The target was a winged helix-turn-helix domain-containing protein from Methylococcaceae. Its site spanned helices, strands and a loop, and combined a patch of alanine, methionine and tryptophan with several charged side chains, most of them arginines.

The target had this sequence: MTKKLLSTNAGHQRERILAWLLTAPLTTLEARQKLDVLHPAARVMELQQAGKSIHTYWTTVETPLGKHRIAEYVLLSGGNHE

The starting design was a 75-residue minibinder: MTEIERFLEVAEEVLEILEDVPVDPDDRRTMRRMARIIRESPDEETRQGYKDELREFLVYYLQGHDEELLRRLKQ

This is the structural model for those sequences.
Amino acid sequence: MTKKLLSTNAGHQRERILAWLLTAPLTTLEARQKLDVLHPAARVMELQQAGKSIHTYWTTVETPLGKHRIAEYVLLSGGNHE
Amino acid sequence: MTEIERFLEVAEEVLEILEDVPVDPDDRRTMRRMARIIRESPDEETRQGYKDELREFLVYYLQGHDEELLRRLKQ
Repeated sequence: MTKKLLSTNAGHQRERILAWLLTAPLTTLEARQKLDVLHPAARVMELQQAGKSIHTYWTTVETPLGKHRIAEYVLLSGGNHE
Repeated sequence: MTEIERFLEVAEEVLEILEDVPVDPDDRRTMRRMARIIRESPDEETRQGYKDELREFLVYYLQGHDEELLRRLKQ
């Protein structure tokens, strides 16, 4: 099934996410549209397990149709040895 | 039974069905980890955020396999 080919090797997806996070916060939408990472929460969770200090902020946006949660990921500077 | 407990019951049913579906092993592992976080996290925003993320994951893989369960999952 070619559908799963939107995700490249998970290691490459994590590299793309980390590279972005070094310069700016990353939302779920940006990860999907700009980085071709369909499930960014999964890749971020893997990075956190590997020791990266990435914080997840949940933002709720209400519309007439209901609540929508959007994740924003931020790499914290405490991830280095200063 | 709480909304979260009800969701997790449906999610477990979906994961059992997905054992017979081609699923990336990394994705399968992470979906189970998300379920664990939802069950164990003390922070309500975290539980709800990962519930939404896990639902999208399960919907993605369940498409075309079980429409009744898919409907329950989206509720």

All structures here were modeled, and every statement about binding is a prediction drawn from those models, not a measurement.

The binder met the target with its second and third helices. Its M34, Y50 and F57 lay across a surface formed by the target's H39, A41, A42, M45 and W58, while its D27, D52 and E56 formed salt bridges with the target's R43, R69 and R32, respectively. Each variant was made from the best design so far, which we will call the working design, and compared with it.

The first variant combined Q48N, E56Q and F57L in the third helix, and computed binding went down. In the working design, Q48 rested against the target's R69, E56 paired with its R32, and F57 covered its H39 and A42. The substitutions shortened one side chain, neutralized another and removed an aromatic ring. The variant could not be placed reliably on the target, and no single substitution could be blamed.

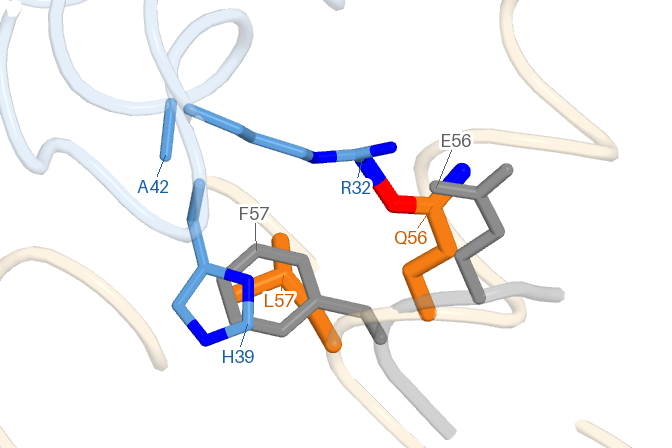
F57L and E56Q beside the target's R32, H39 and A42, with old side chains in gray, new ones in orange and target residues in blue. Here and below, any dashes link polar atoms that lie close in one sampled model; the text follows the consensus of the predictions, so the two can differ.

D52E, also in the third helix, was predicted to be tolerated. The aspartate had lain against the target's R69 and formed a salt bridge with it. Glutamate offered the same charge on a longer arm, though the model was too uncertain to show whether the pairing survived. With no gain, D52 stayed.

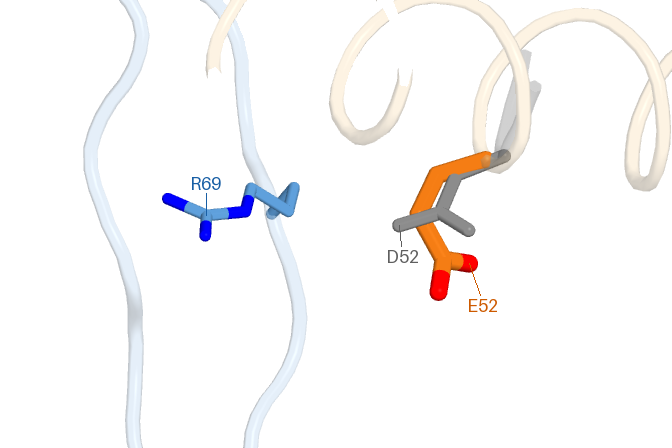
D52E beside the target's R69.

D52S left computed binding about the same. Serine removed the negative charge altogether, so it could not have kept the salt bridge to the target's R69. Its own contacts were unresolved, but the result suggested that this bridge contributed little to the starting design.

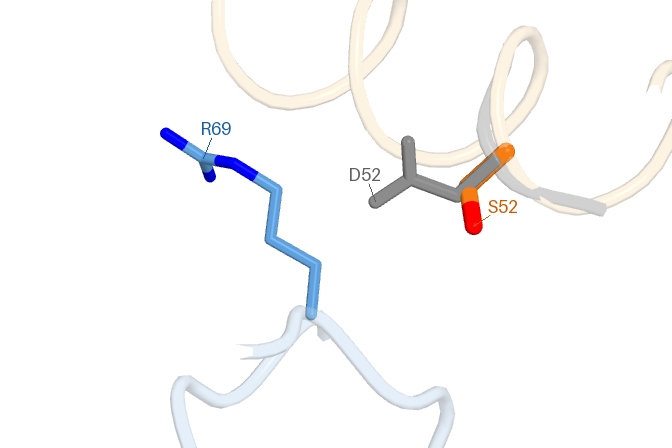
D52S with the target's R69.

Together, M34Y, E45T and D52N were computed to be unfavorable. M34, in the second helix, had nestled against the target's A41, A42 and M45. In the third helix, E45 only grazed the target's W58, and D52 paired with its R69. A bulky, hydroxyl-bearing tyrosine may have suited the nonpolar patch poorly, but with three substitutions and no dependable structure, that remained a guess.

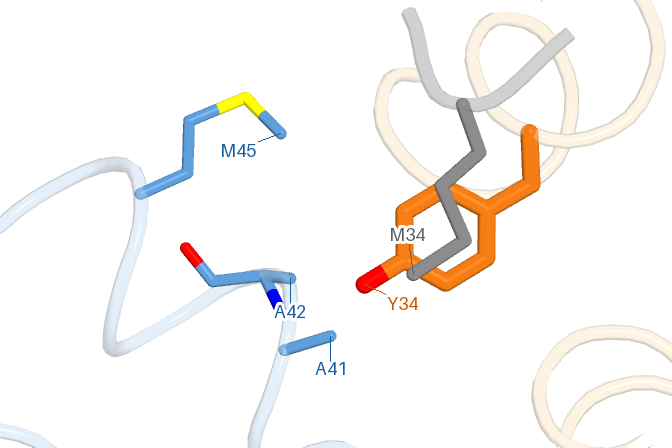
M34Y near the target's A41, A42 and M45.

With E56D, computed binding held roughly steady. The substitution shortened the third-helix acid that had reached the target's R32, while keeping its charge. Either aspartate could still serve or the salt bridge mattered little, and the uncertain model could not distinguish the two.

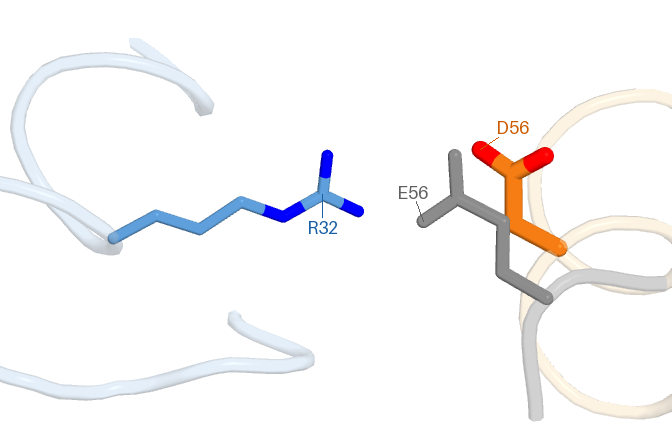
E56D next to the target's R32.

T30R, in the second helix, was predicted to be damaging. Threonine had sat against the target's A42 and hydrogen-bonded to its E46. An arginine might have been expected to pair with that glutamate, but no trustworthy arrangement emerged. Perhaps it was too large for the space, or its charge came too near the target's R14 and R43.

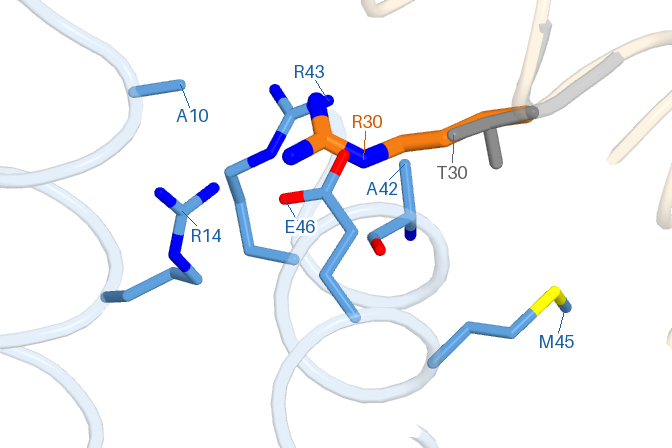
T30R, with the variant laid onto the earlier design's pose, among the target's A10, R14, A42, R43, M45 and E46.

M34F made little difference to computed binding. Methionine had covered the target's A41, A42 and M45, and phenylalanine, being nonpolar too, may have done a similar job. The ring's position could not be established, and the working design kept M34.

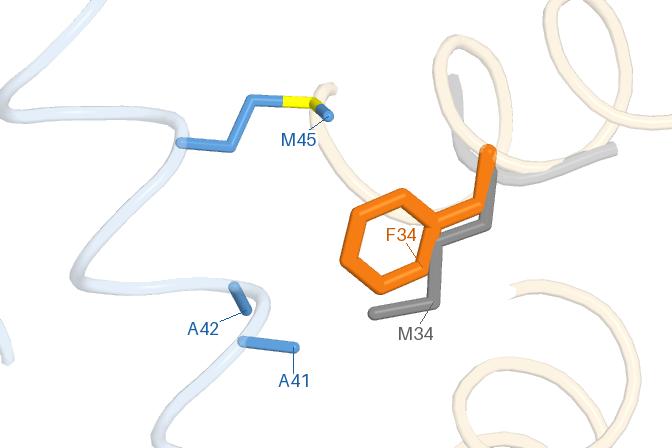
M34F beside the target's A41, A42 and M45.

Y50T sent computed binding down. From the third helix, the tyrosine had leaned on the target's M45 and W58, both good partners for an aromatic ring. Where threonine ended up was unclear, but such a short side chain probably could not cover the same surface.

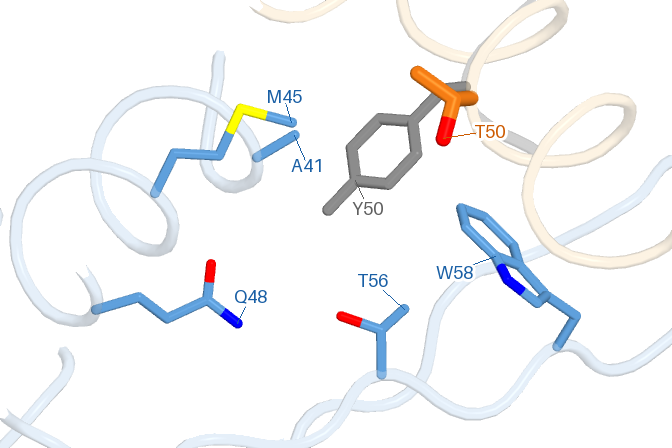
Y50T with the target's A41, M45, Q48, T56 and W58.

D27H was computed to be unfavorable. This second-helix aspartate had formed a salt bridge with the target's R43, which a largely neutral histidine could not replace. The lost charge pair was a plausible cause, although the variant's position on the target remained in doubt.

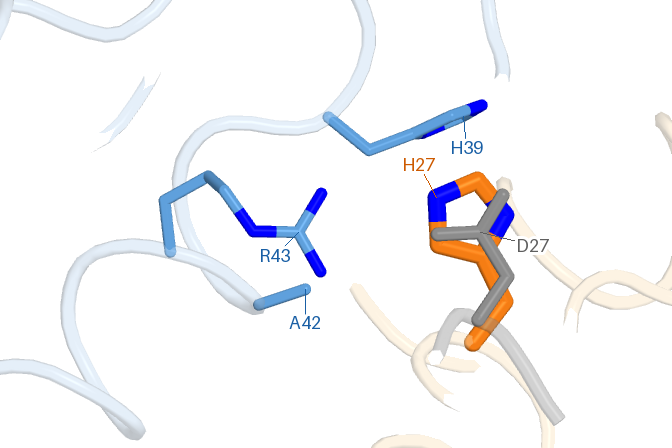
D27H near the target's H39, A42 and R43.

E56Y was predicted to be tolerated, without a gain. Tyrosine gave up the salt bridge to the target's R32 and instead lay against its R32, L38 and H39, while the binder's E53 took over the charge pairing. In the second helix, however, T30 lost its hydrogen bond to the target's E46, and M34 and I37 lost touch with the target's A42 and M45, respectively. The gains and losses may have canceled, and the starting sequence remained the working design.

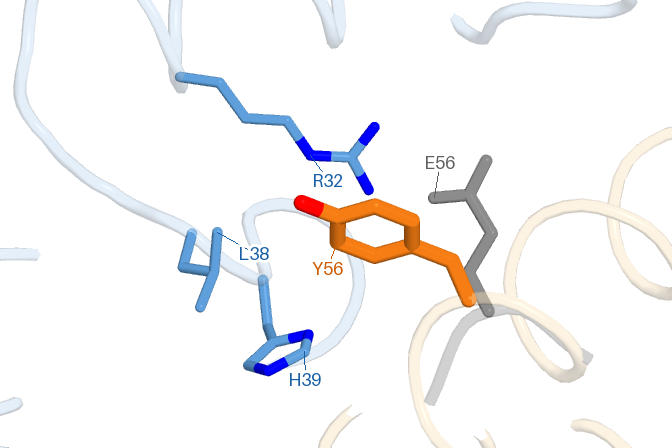
E56Y with the target's R32, L38 and H39.

With T30A, computed binding went up. Alanine kept the contact with the target's A42 but gave up the hydrogen bond to its E46, and the binder's I37 came away from the target's M45. Those losses did not explain an improvement. Alanine favors a helix more than threonine does, and its small size may have suited a tight spot, which would also fit the poor result with arginine. The variant became the working design.

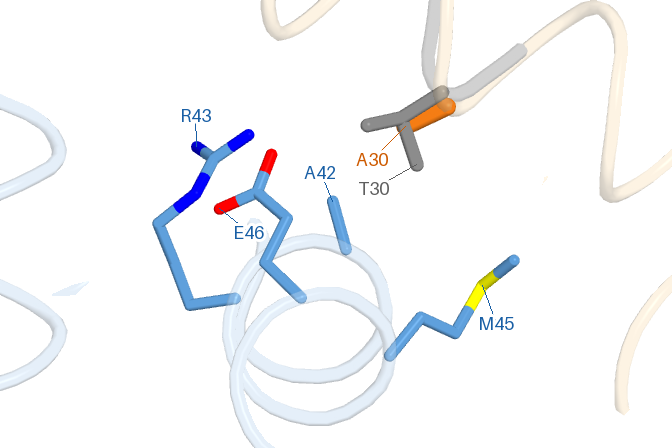
T30A among the target's A42, R43, M45 and E46.

D26T, a turn earlier in the second helix, was predicted to be damaging. Aspartate had touched the target's A10 and sat close to the like charge of its E46. Threonine removed that apparent repulsion and hydrogen-bonded to the target's R43, so the contacts offered no clear reason for the decline. Possibly the touch on A10 mattered, or an acid was useful near the target's arginines. D26 was retained.

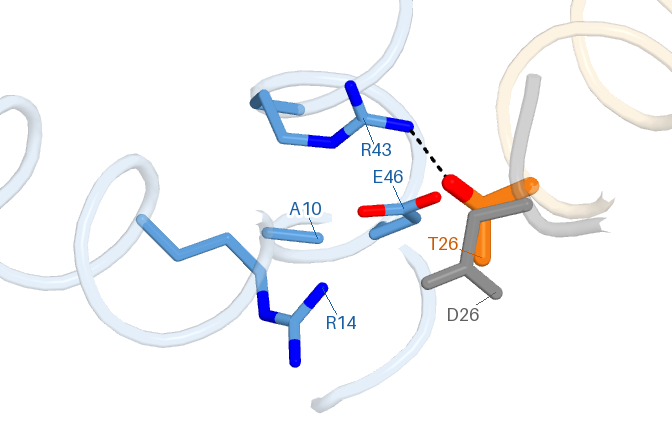
D26T near the target's A10, R14, R43 and E46.

F57M was predicted to be strongly advantageous. In the third helix, methionine lay against the same target residues as phenylalanine had, H39 and A42, so the large gain could not be traced to a new partner. A flexible, unbranched side chain may have followed that surface more closely than a rigid ring could. M57 joined A30 in the working design.

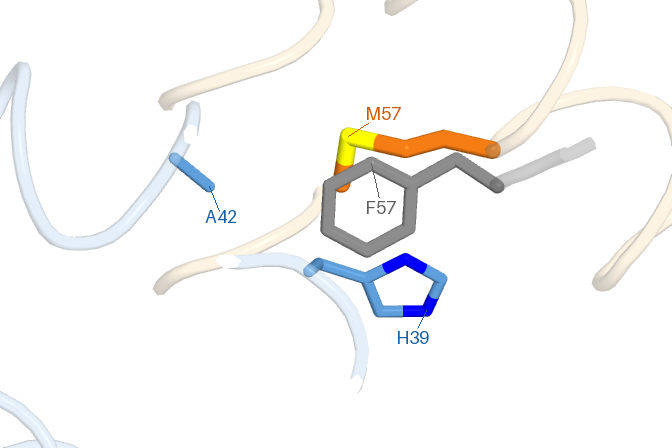
F57M beside the target's H39 and A42.

Q48L left computed binding essentially unchanged and was not adopted. Leucine rested against the target's R69, just as glutamine had. An arginine offers a stretch of hydrocarbon as well as a charged tip, and this contact apparently did not need a polar partner.

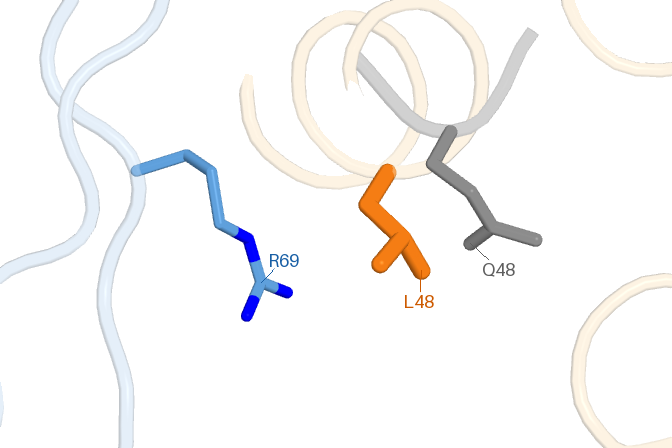
Q48L next to the target's R69.

After E45I, computed binding went down. The binder's E45 lay against the target's W58 in the working design, and isoleucine did the same. A nonpolar side chain beside tryptophan might have looked attractive, and the contacts did not reveal why it fared worse. Glutamate's charge or its greater flexibility may have been useful, and it stayed.

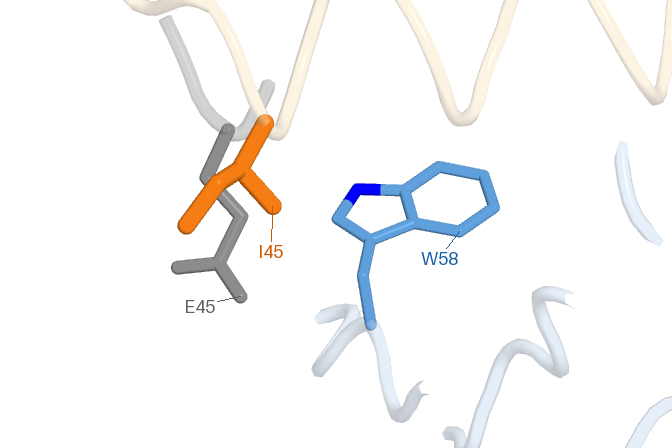
E45I with the target's W58.

G49K was computed to be highly unfavorable. The third-helix glycine had only brushed the target's W58 and R69. Lysine reached the target's T56 and hydrogen-bonded to it, but the binder's Y50 lost contact with the target's W58, and its D26 moved away from the target's E46. Changes in both helices suggested that the long side chain had shifted the binder. Glycine, which was kept, probably allowed a close approach by taking up so little room.

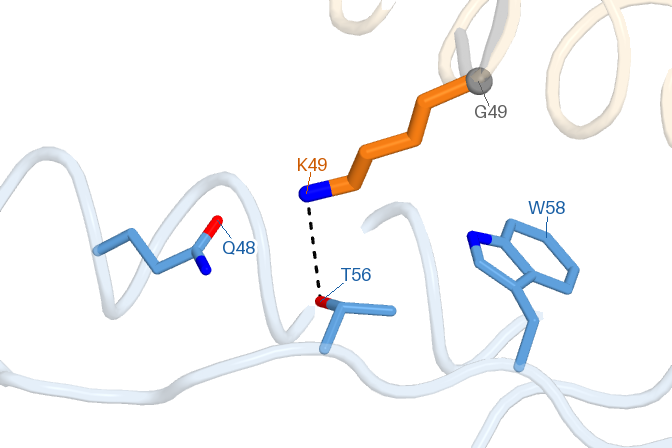
G49K, with the old binder laid onto the new pose, near the target's Q48, T56 and W58.

The combination of Q48L, E56I and V59A, all in the third helix, was computed to be favorable. L48 kept the contact with the target's R69, and neither valine nor alanine at position 59 touched the target consistently. Isoleucine lost the salt bridge to the target's R32 and only skimmed that residue, while the binder's E53 picked up the pairing, as it had with E56Y. Since Q48L alone had been neutral, the gain probably involved E56I, V59A or their interplay with it, but their effects could not be separated. All three were carried forward.

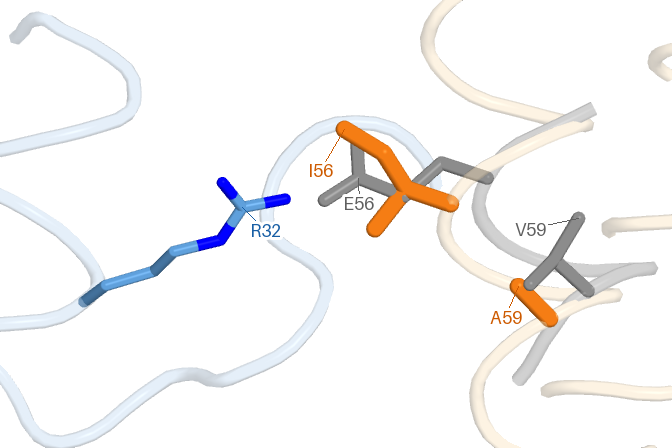
E56I and V59A with the target's R32.

E53N lowered computed binding. Glutamate had paired with the target's R32 while lying against its A41 and W58. The shorter, neutral asparagine kept only the contact with A41, which suggested that charge, reach or both mattered here. E53 stayed.

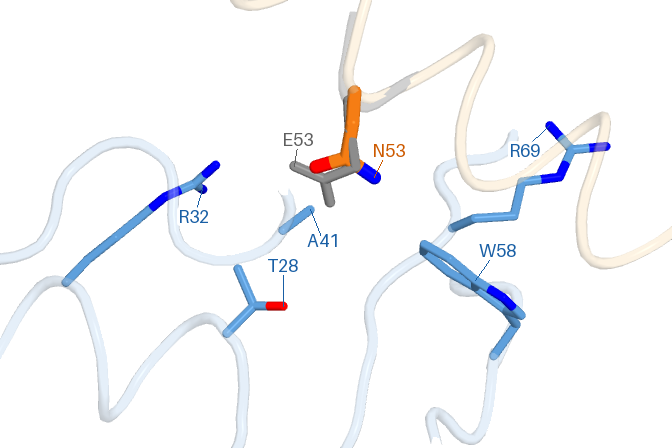
E53N among the target's T28, R32, A41, W58 and R69.

The best design overall carried T30A, Q48L, E56I, F57M and V59A. It was predicted to bind far better than the starting design, and its interface was modeled with confidence.

Its sequence was: MTEIERFLEVAEEVLEILEDVPVDPDDRRAMRRMARIIRESPDEETRLGYKDELRIMLAYYLQGHDEELLRRLKQ

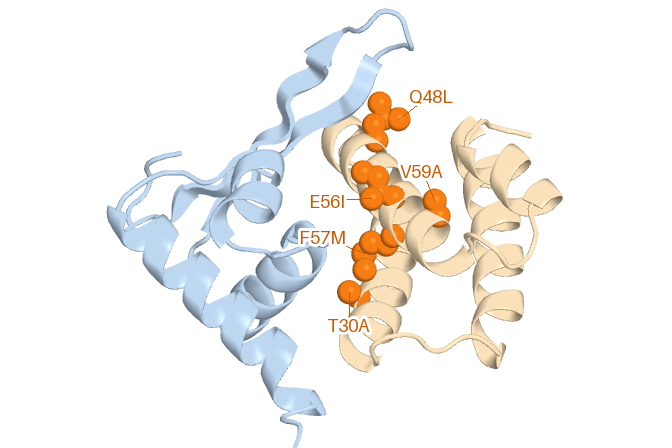
The whole final complex, with the target in pale blue, the binder in pale orange and the side chains that differ from the start as orange spheres.

What, then, did this target want from a binder? The predictions favored a closely fitted nonpolar center, with methionine at binder position 57 against the target's H39 and A42, a large aromatic side chain at 50 across its M45 and W58, and methionine or phenylalanine at 34. They also favored small residues where the two proteins appeared to come close, alanine at 30 and glycine at 49.

Around that center, the predictions favored acids at binder positions 27 and 53, facing the target's R43 and R32, and keeping those at 26 and 45. Positions 48, 52 and 56 were more permissive, so not every modeled salt bridge was worth preserving. The changes to avoid, on these predictions, were long, positively charged side chains at 30 or 49, a short one at 50, and giving up the acids at 26, 27, 45 or 53.